# A minibinder against a DUF4376 domain-containing protein

The starting design was a 71-residue minibinder with a stretch of β-structure between two helices. Its target was a DUF4376 domain-containing protein from Bombella dulcis, and how it sat there was uncertain, since modelling gave it no reliable placement.

Target sequence: MNGPYYVIVDTDSRMTATCCGPLNATGKGYIPVSEKDYQTLCRQPGPGAKINPDGTIASLDVIIPLSAKRDILAQTTPEKMASGVYFQPSRSTAPILFPTDSASYTNTLQQSLVVKLDEWEDGTPWTLPDGSTVPMTGQDVTALCKKITAYRNACQAHASDISRQLDKGDDADITAGWPDNH

Starting binder: SKEELRELIRQLRRSAEEVRRQARNPELRGKSITVSFEGQVMNGLLTEEGVEAVLDWIEEQIEQLRERIRQ

In silico complex, binder last:
Amino acid sequence: MNGPYYVIVDTDSRMTATCCGPLNATGKGYIPVSEKDYQTLCRQPGPGAKINPDGTIASLDVIIPLSAKRDILAQTTPEKMASGVYFQPSRSTAPILFPTDSASYTNTLQQSLVVKLDEWEDGTPWTLPDGSTVPMTGQDVTALCKKITAYRNACQAHASDISRQLDKGDDADITAGWPDNH
Amino acid sequence: SKEELRELIRQLRRSAEEVRRQARNPELRGKSITVSFEGQVMNGLLTEEGVEAVLDWIEEQIEQLRERIRQ
Repeated sequence: MNGPYYVIVDTDSRMTATCCGPLNATGKGYIPVSEKDYQTLCRQPGPGAKINPDGTIASLDVIIPLSAKRDILAQTTPEKMASGVYFQPSRSTAPILFPTDSASYTNTLQQSLVVKLDEWEDGTPWTLPDGSTVPMTGQDVTALCKKITAYRNACQAHASDISRQLDKGDDADITAGWPDNH
Repeated sequence: SKEELRELIRQLRRSAEEVRRQARNPELRGKSITVSFEGQVMNGLLTEEGVEAVLDWIEEQIEQLRERIRQ
């Protein structure tokens, strides 16, 4: 292990490169660092590390193992799918949050079949999780069902996109890009 | 010898071309490249600033070798 050790920073003091070796830091922007800090900085996954002028580490990116990212994705996906969608029934004055968990989705599909069989009476009350009711037309039930299906499918598609990025070794942001439920 | 120094320059130029090649590859975004020379190890992020830092260092090494050849 061959010091001296250096880091090169941009104008915001964020790491862009690391260097080690004798006698060769003759350019501007090389900041001497300890061997321990050099080893830490070499493991950083991107330009998030920030370096003080004296060579000490001001901040680091959080390093999340790939297996932990996959576990987070597996937990996040059903939570997003079950987060609900906003939909405004034709007889309502504002959008209402409808549940999109698996049981609620199954029930909505079953009610859409009642509409398909021409057995739905317009104005039939729809019970929400808080116990309140909303009058629904057959067209409202069909539109709600389509919106829930589209939302759940979009969440699954996004999760698949993240999974592909993780399989390539990309540093995917698990929290970004999820479909808007509004 | 002068020919040995010229061969080191050729190696550094091949390394610079590899750095530029990887910098153009969108599949490598968020990754880094390592170049070693005469006991030095330079690791740059594949960002515009990180690539510039690595290429500037390579050019400094080449210029040091050219000066040794002229002496």

All structures and binding outcomes described here were computed, and none was measured. Each design was made from the current lead, initially the starting binder, and compared with it.

## The binder's second strand and its flanks

For Gly30Val + Met42Val + Gly44Leu, the predicted binding verdict was unfavorable. The substitutions added bulk at a loop glycine and a strand glycine and put a branched residue at strand position 42. The binder still had no dependable position, so contacts could not explain the loss.

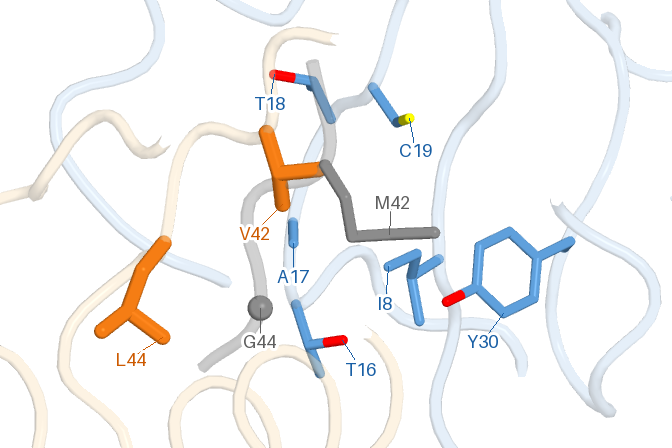
Met42Val and Gly44Leu with target Ile8, Thr16 to Cys19 and Tyr30; old side chains are gray, new ones orange and target residues blue. In every panel, a dashed line is a polar contact in that particular model; the text counts only contacts that most of the models share.

Under Gln64Met, predicted affinity held about steady. Exchanging an amide for a hydrophobic side chain in the second helix left the docking unresolved, and the substitution was not kept.

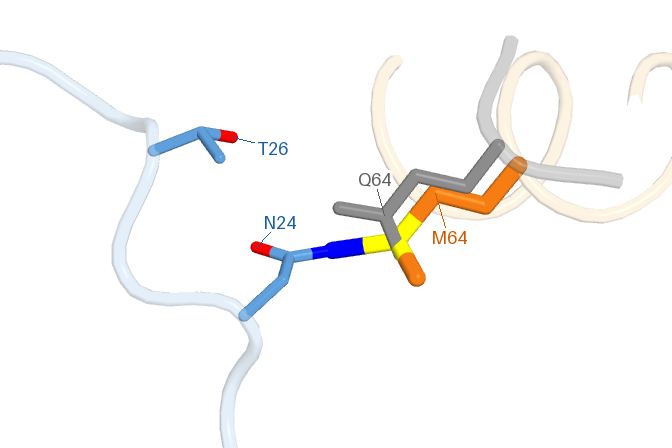
Gln64Met with target Asn24 and Thr26.

Applied to this binder, Leu45Asn was predicted to be roughly neutral. The second strand traded a hydrophobic side chain for a polar one of similar size, without finding a clear site. Leucine was retained.

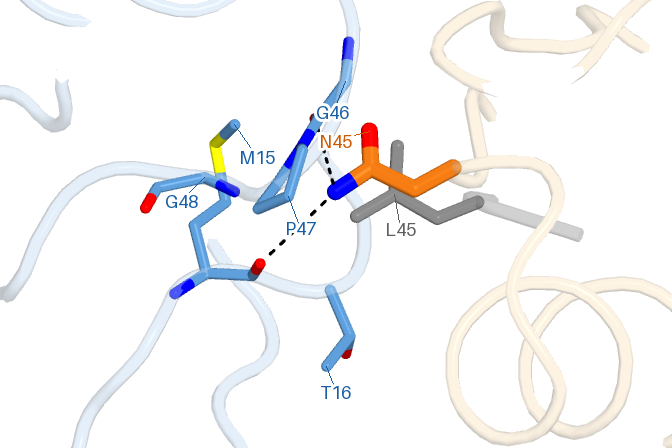
Leu45Asn with target Met15, Thr16, Gly46 and Pro47.

When Leu45Gly was introduced, the computed verdict was impairment. Since asparagine had been tolerated, glycine may have made the strand too flexible, although there were no trustworthy contacts to confirm this.

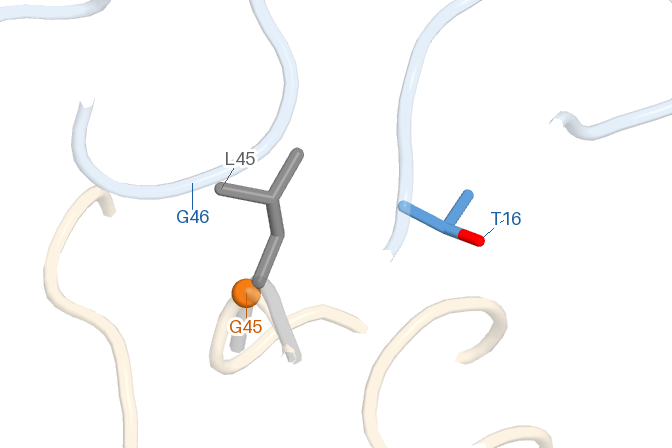
Leu45Gly with target Thr16 and Gly46, the old binder laid onto the new pose.

Met42Phe + Leu45Ser + Glu49Ser drew an unfavorable binding prediction. The strand gained an aromatic ring and lost its leucine, while the second helix lost a negative charge. Placement remained uncertain, and no single substitution could be blamed.

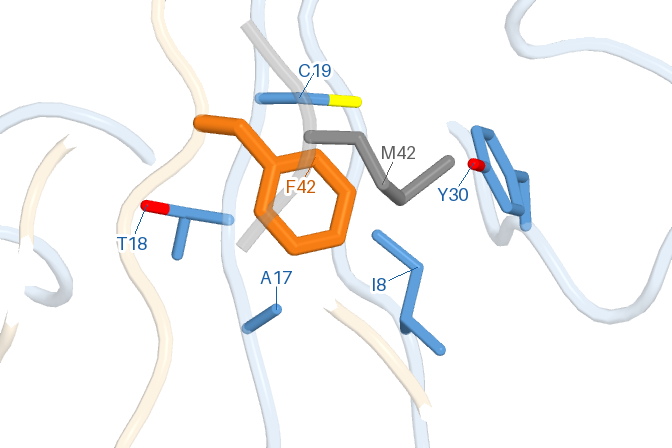
Met42Phe with target Ile8, Ala17, Cys19 and Tyr30.

With Gly50Tyr, expected affinity went down. A large ring replaced the smallest residue early in the second helix, and the binder again lacked a settled position.

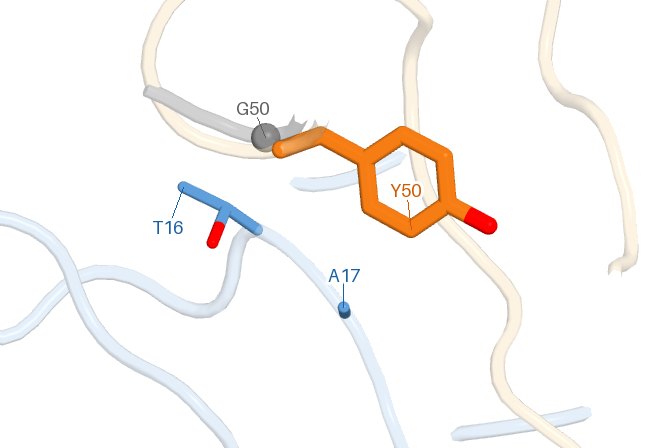
Gly50Tyr with target Thr16 and Ala17, the old binder laid onto the new pose.

Met42Gln + Asn43Asp + Glu49Met was predicted to be detrimental to binding. It made the strand more polar and acidic and the helix more hydrophobic, but no credible interface showed which mattered.

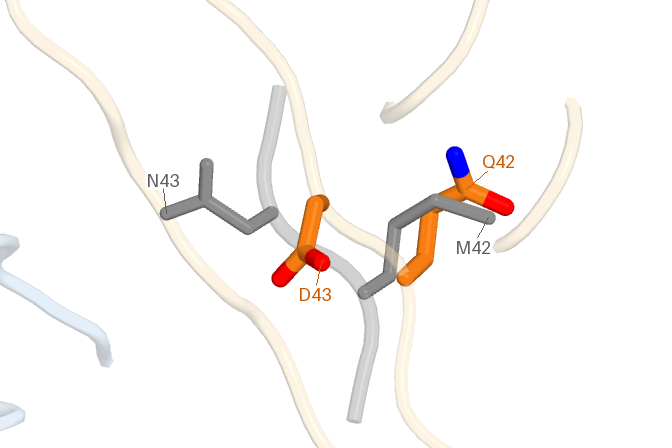
Met42Gln and Asn43Asp, the old binder laid onto the new pose, with no target residue close enough to be drawn.

Introducing Gln40Glu + Val41Gly + Asn43Asp impaired modelled binding. The strand acquired two negative charges and exchanged valine, a good strand former, for glycine. With the docking undetermined, the cause stayed open.

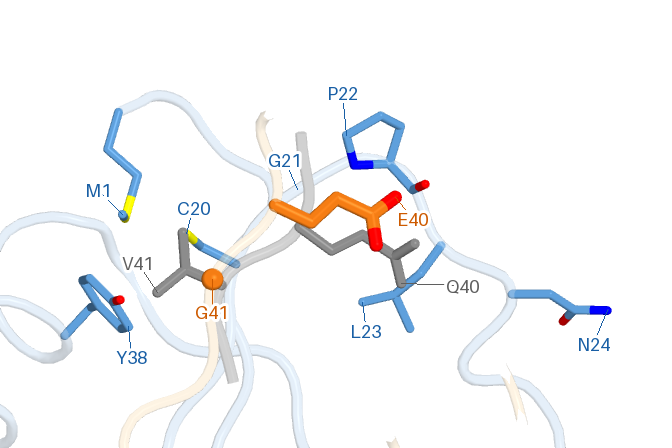
Gln40Glu and Val41Gly with target Cys20 to Asn24 and Tyr38.

For Gly50Asn, the computed binding verdict was unfavorable. Both a large and a modest side chain had now fared worse than glycine, suggesting little room at this helix position, though no reliable model showed a clash. The starting binder remained the current lead.

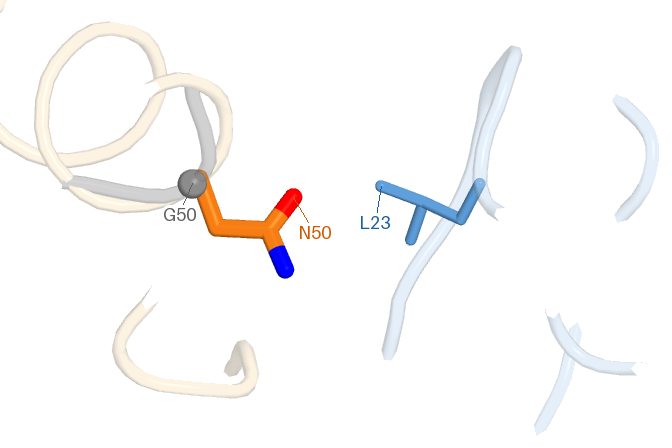
Gly50Asn with target Leu23, the old binder laid onto the new pose.

## The second helix and the strand's edge

Under Glu49Arg, predicted affinity went up, and this design became the current lead. The binder now took a definite position, with Arg49 hydrogen-bonding to the backbone of target Val9 and resting against target Asp10 and Thr16. Glutamate may have been repelled by that aspartate. Serine and methionine had also removed the charge, without a net gain, but only alongside other substitutions.

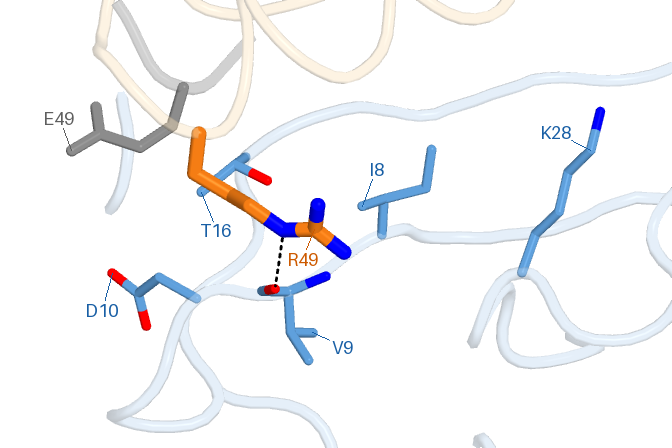
Glu49Arg with target Val9, Asp10 and Thr16.

Val41Ile + Asn43Arg + Ala53Asn was predicted to be highly beneficial and became the current lead. Before and after, binder positions 41 and 43 formed backbone hydrogen bonds with target Cys20 and Thr18, pairing strand with strand. Arg43 additionally lay against target Cys42 and hydrogen-bonded to its backbone. In the helix, Asn53 kept alanine's contact with target Ile8, reached Ala17 and hydrogen-bonded to Thr16.

Ile41 lost valine's contact with target Met1, and Arg49 left target Asp10. The added polar anchors plausibly explained the gain, although their shares could not be separated.

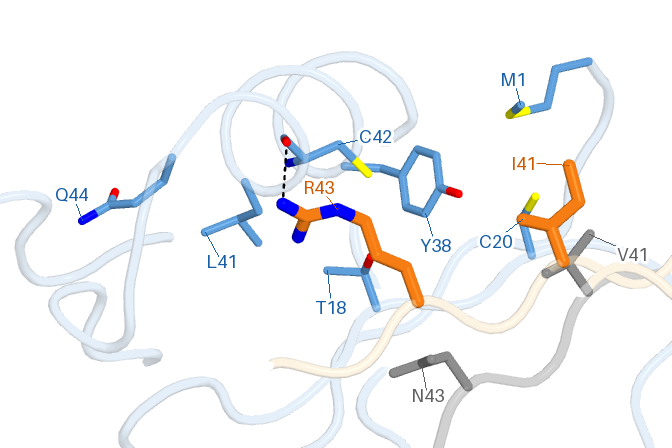
Val41Ile and Asn43Arg with target Thr18, Cys20 and Cys42.

## Side chains along the paired strand

When Gln40Asp + Asn53Ala + Glu60Asp was introduced, the predicted result was severe impairment. Gln40 had covered target Pro22 and Leu23, whereas the shorter aspartate met only Gly21. Ala53 gave up target Ala17 and the hydrogen bond to Thr16, while Asp60 preserved the salt bridge to target Lys28. The losses at 40 and 53 probably outweighed new contacts made by binder Arg49 and Gln64.

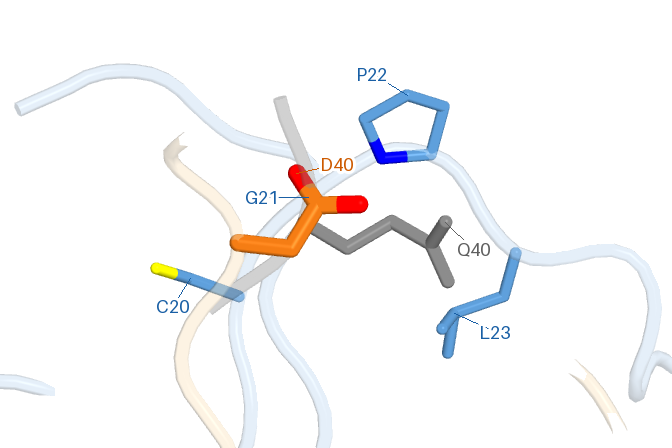
Gln40Asp with target Gly21, Pro22 and Leu23.

For Met42Ile, the modelled binding verdict was strongly unfavorable. Methionine had packed against target Ile8 and Cys19; isoleucine kept Cys19 but met Ala17 instead of Ile8. Binder Glu60 also lost its salt bridge to target Lys28. Hydrophobicity alone was evidently insufficient, and a side chain branched next to the backbone probably lacked the reach or shape this patch required.

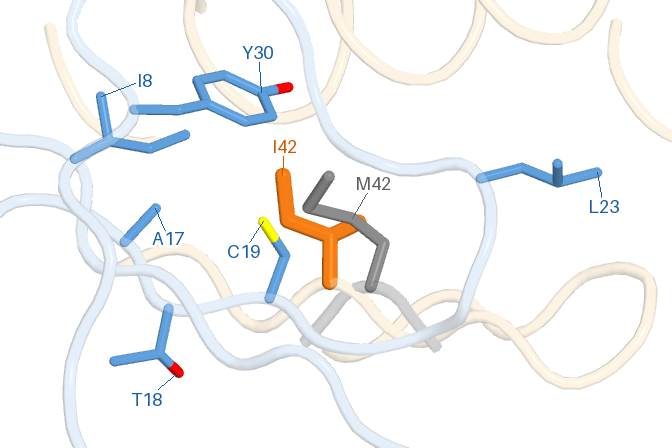
Met42Ile with target Ile8, Ala17 and Cys19.

Under Ala23Pro + Gln40Arg + Ile41Val, expected affinity fell. Arg40 touched target Gly21 and Pro22 but lost Leu23, while Val41 maintained the pairing with target Cys20. Binder position 23 made no lasting contact with either side chain, though proline could have disturbed the first helix. The whole binder also shifted, bringing its Trp57 against target Tyr30, so the cause was hard to localize.

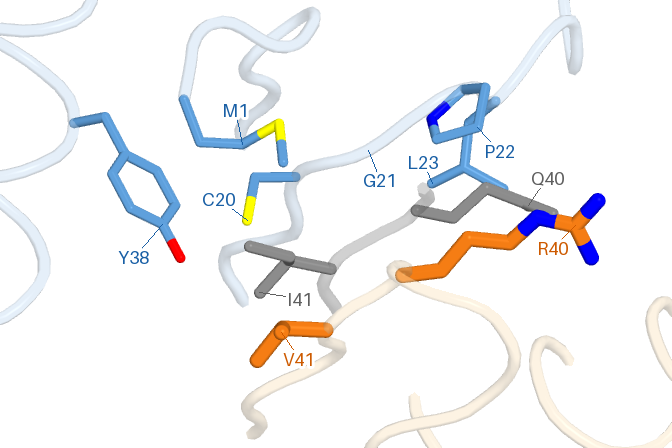
Ile41Val and Gln40Arg with target Cys20, Gly21, Pro22 and Leu23.

Applied to the current lead, Pro26Leu + Gly30Lys + Arg43Gln was predicted to be very detrimental. Gln43 kept the backbone bond to target Thr18 but lost both interactions with target Cys42. In the binder's loop, position 26 stayed clear of the target, and Lys30 lost glycine's slight contact with target Pro45 and Gly46. The missing arginine anchor was the most visible explanation, though the loop substitutions may have contributed.

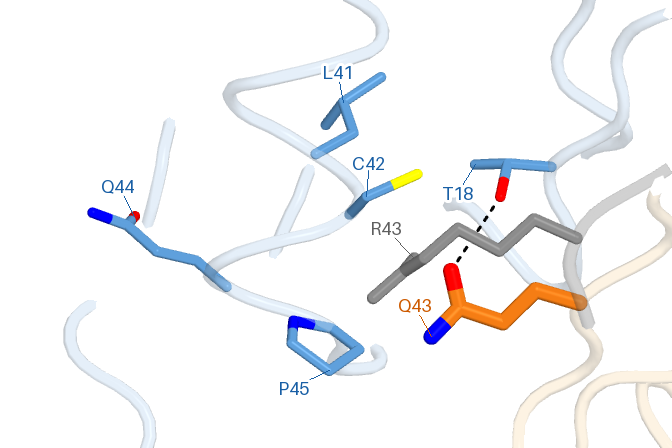
Arg43Gln with target Thr18, Cys42 and Gln44.

Introducing Ile41Val + Arg43Lys + Leu45Ala sharply impaired predicted binding, although all three positions kept their backbone pairing. Lys43 still hydrogen-bonded to target Cys42 but no longer packed against it. Leu45 had covered target Thr16, Gly46 and Pro47, whereas alanine packed only against Gly46. Binder Glu60 lost its salt bridge too. Strand pairing apparently needed the support of side-chain packing.

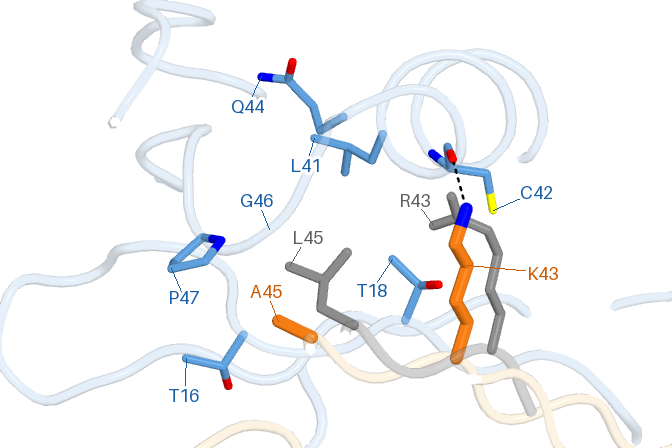
Arg43Lys and Leu45Ala with target Thr16, Cys42, Gly46 and Pro47.

## The hydrophobic patch and neighboring loops

For Ile41Val + Met42Phe + Arg49Gln, the predicted binding verdict was favorable, and it became the current lead. Phe42 retained methionine's contacts with target Ile8 and Cys19 and extended to Leu23 and Tyr30. Val41 and Gln49 preserved their predecessors' contacts with target Cys20 and Thr16, respectively. The ring's broader hydrophobic coverage was the likeliest source of the gain, but it was never tested alone, and it had appeared earlier in an unfavorable combination lacking Leu45, Arg43 and Asn53.

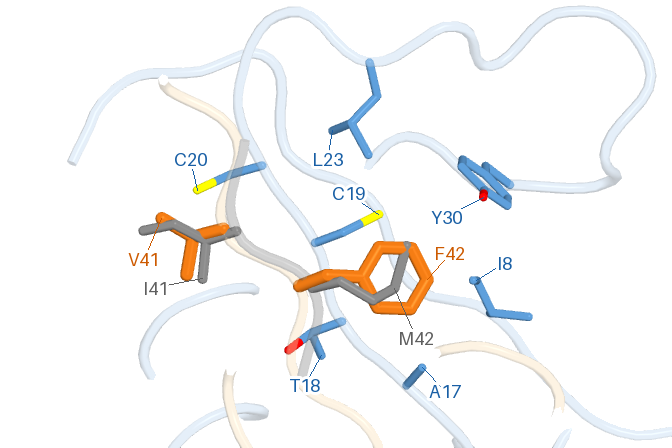
Met42Phe and Ile41Val with target Ile8, Cys19, Cys20, Leu23 and Tyr30.

With Gly30Leu + Leu45Phe + Asn53Asp, computed affinity went down. Leu30 reached target Ile64 and Ile72, and Phe45 added target Met15 to leucine's contacts. Asp53 kept the hydrogen bond to target Thr16 but lost Ala17. Binder Gln61 and Gln64 gained hydrogen bonds to target Asn24, while binder Glu60 lost its own, and Arg43 lost one to the backbone of target Gln44. The extra bulk or the new charge may have unsettled the fit, but the contacts did not decide the matter.

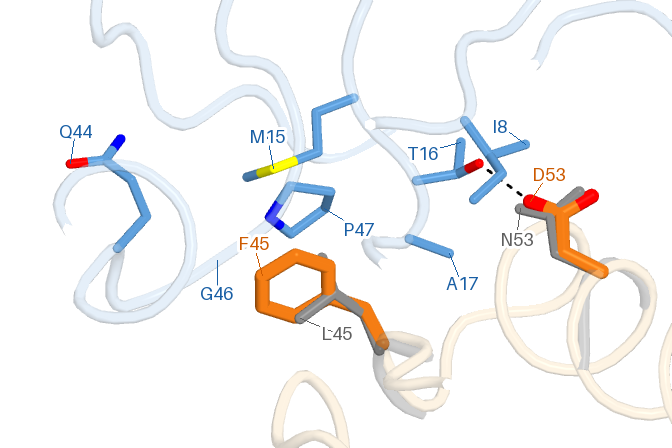
Leu45Phe and Asn53Asp with target Met15, Thr16, Ala17 and Pro47, the old binder laid onto the new pose.

## What the target wants from a binder

The best design overall came from Ile41Val + Met42Phe + Arg49Gln. It differed from the start by Met42Phe + Asn43Arg + Glu49Gln + Ala53Asn, had a confidently modelled interface and was predicted to bind far better.

Final binder: SKEELRELIRQLRRSAEEVRRQARNPELRGKSITVSFEGQVFRGLLTEQGVENVLDWIEEQIEQLRERIRQ

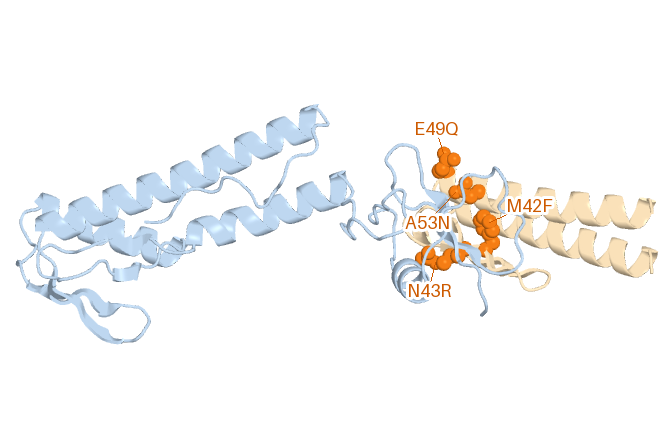
The final complex, with the target pale blue, the binder pale orange and side chains that differ from the start as orange spheres.

The predictions favored a strand whose positions 41, 43 and 45 paired with the backbone of target Cys20, Thr18 and Thr16. Valine or isoleucine served at 41. Position 42 suited a far-reaching hydrophobic side chain, with phenylalanine spanning target Ile8, Cys19, Leu23 and Tyr30. Binder Gln40 covered target Pro22 and Leu23, Arg43 engaged target Cys42 and Gln44, and Leu45 filled the space by target Thr16, Gly46 and Pro47.

On the helix, the predictions favored arginine or glutamine at 49 and asparagine at 53, both beside target Thr16. Binder Trp57 rested on target Leu23, and Glu60 bonded to target Asn24 and Lys28.

Single substitutions argued against isoleucine at 42, glycine at 45, glutamate at 49 and tyrosine or asparagine at 50. Less certainly, combinations argued against acidic residues at 40, 43 and 53, shortening Arg43, and replacing Gly30.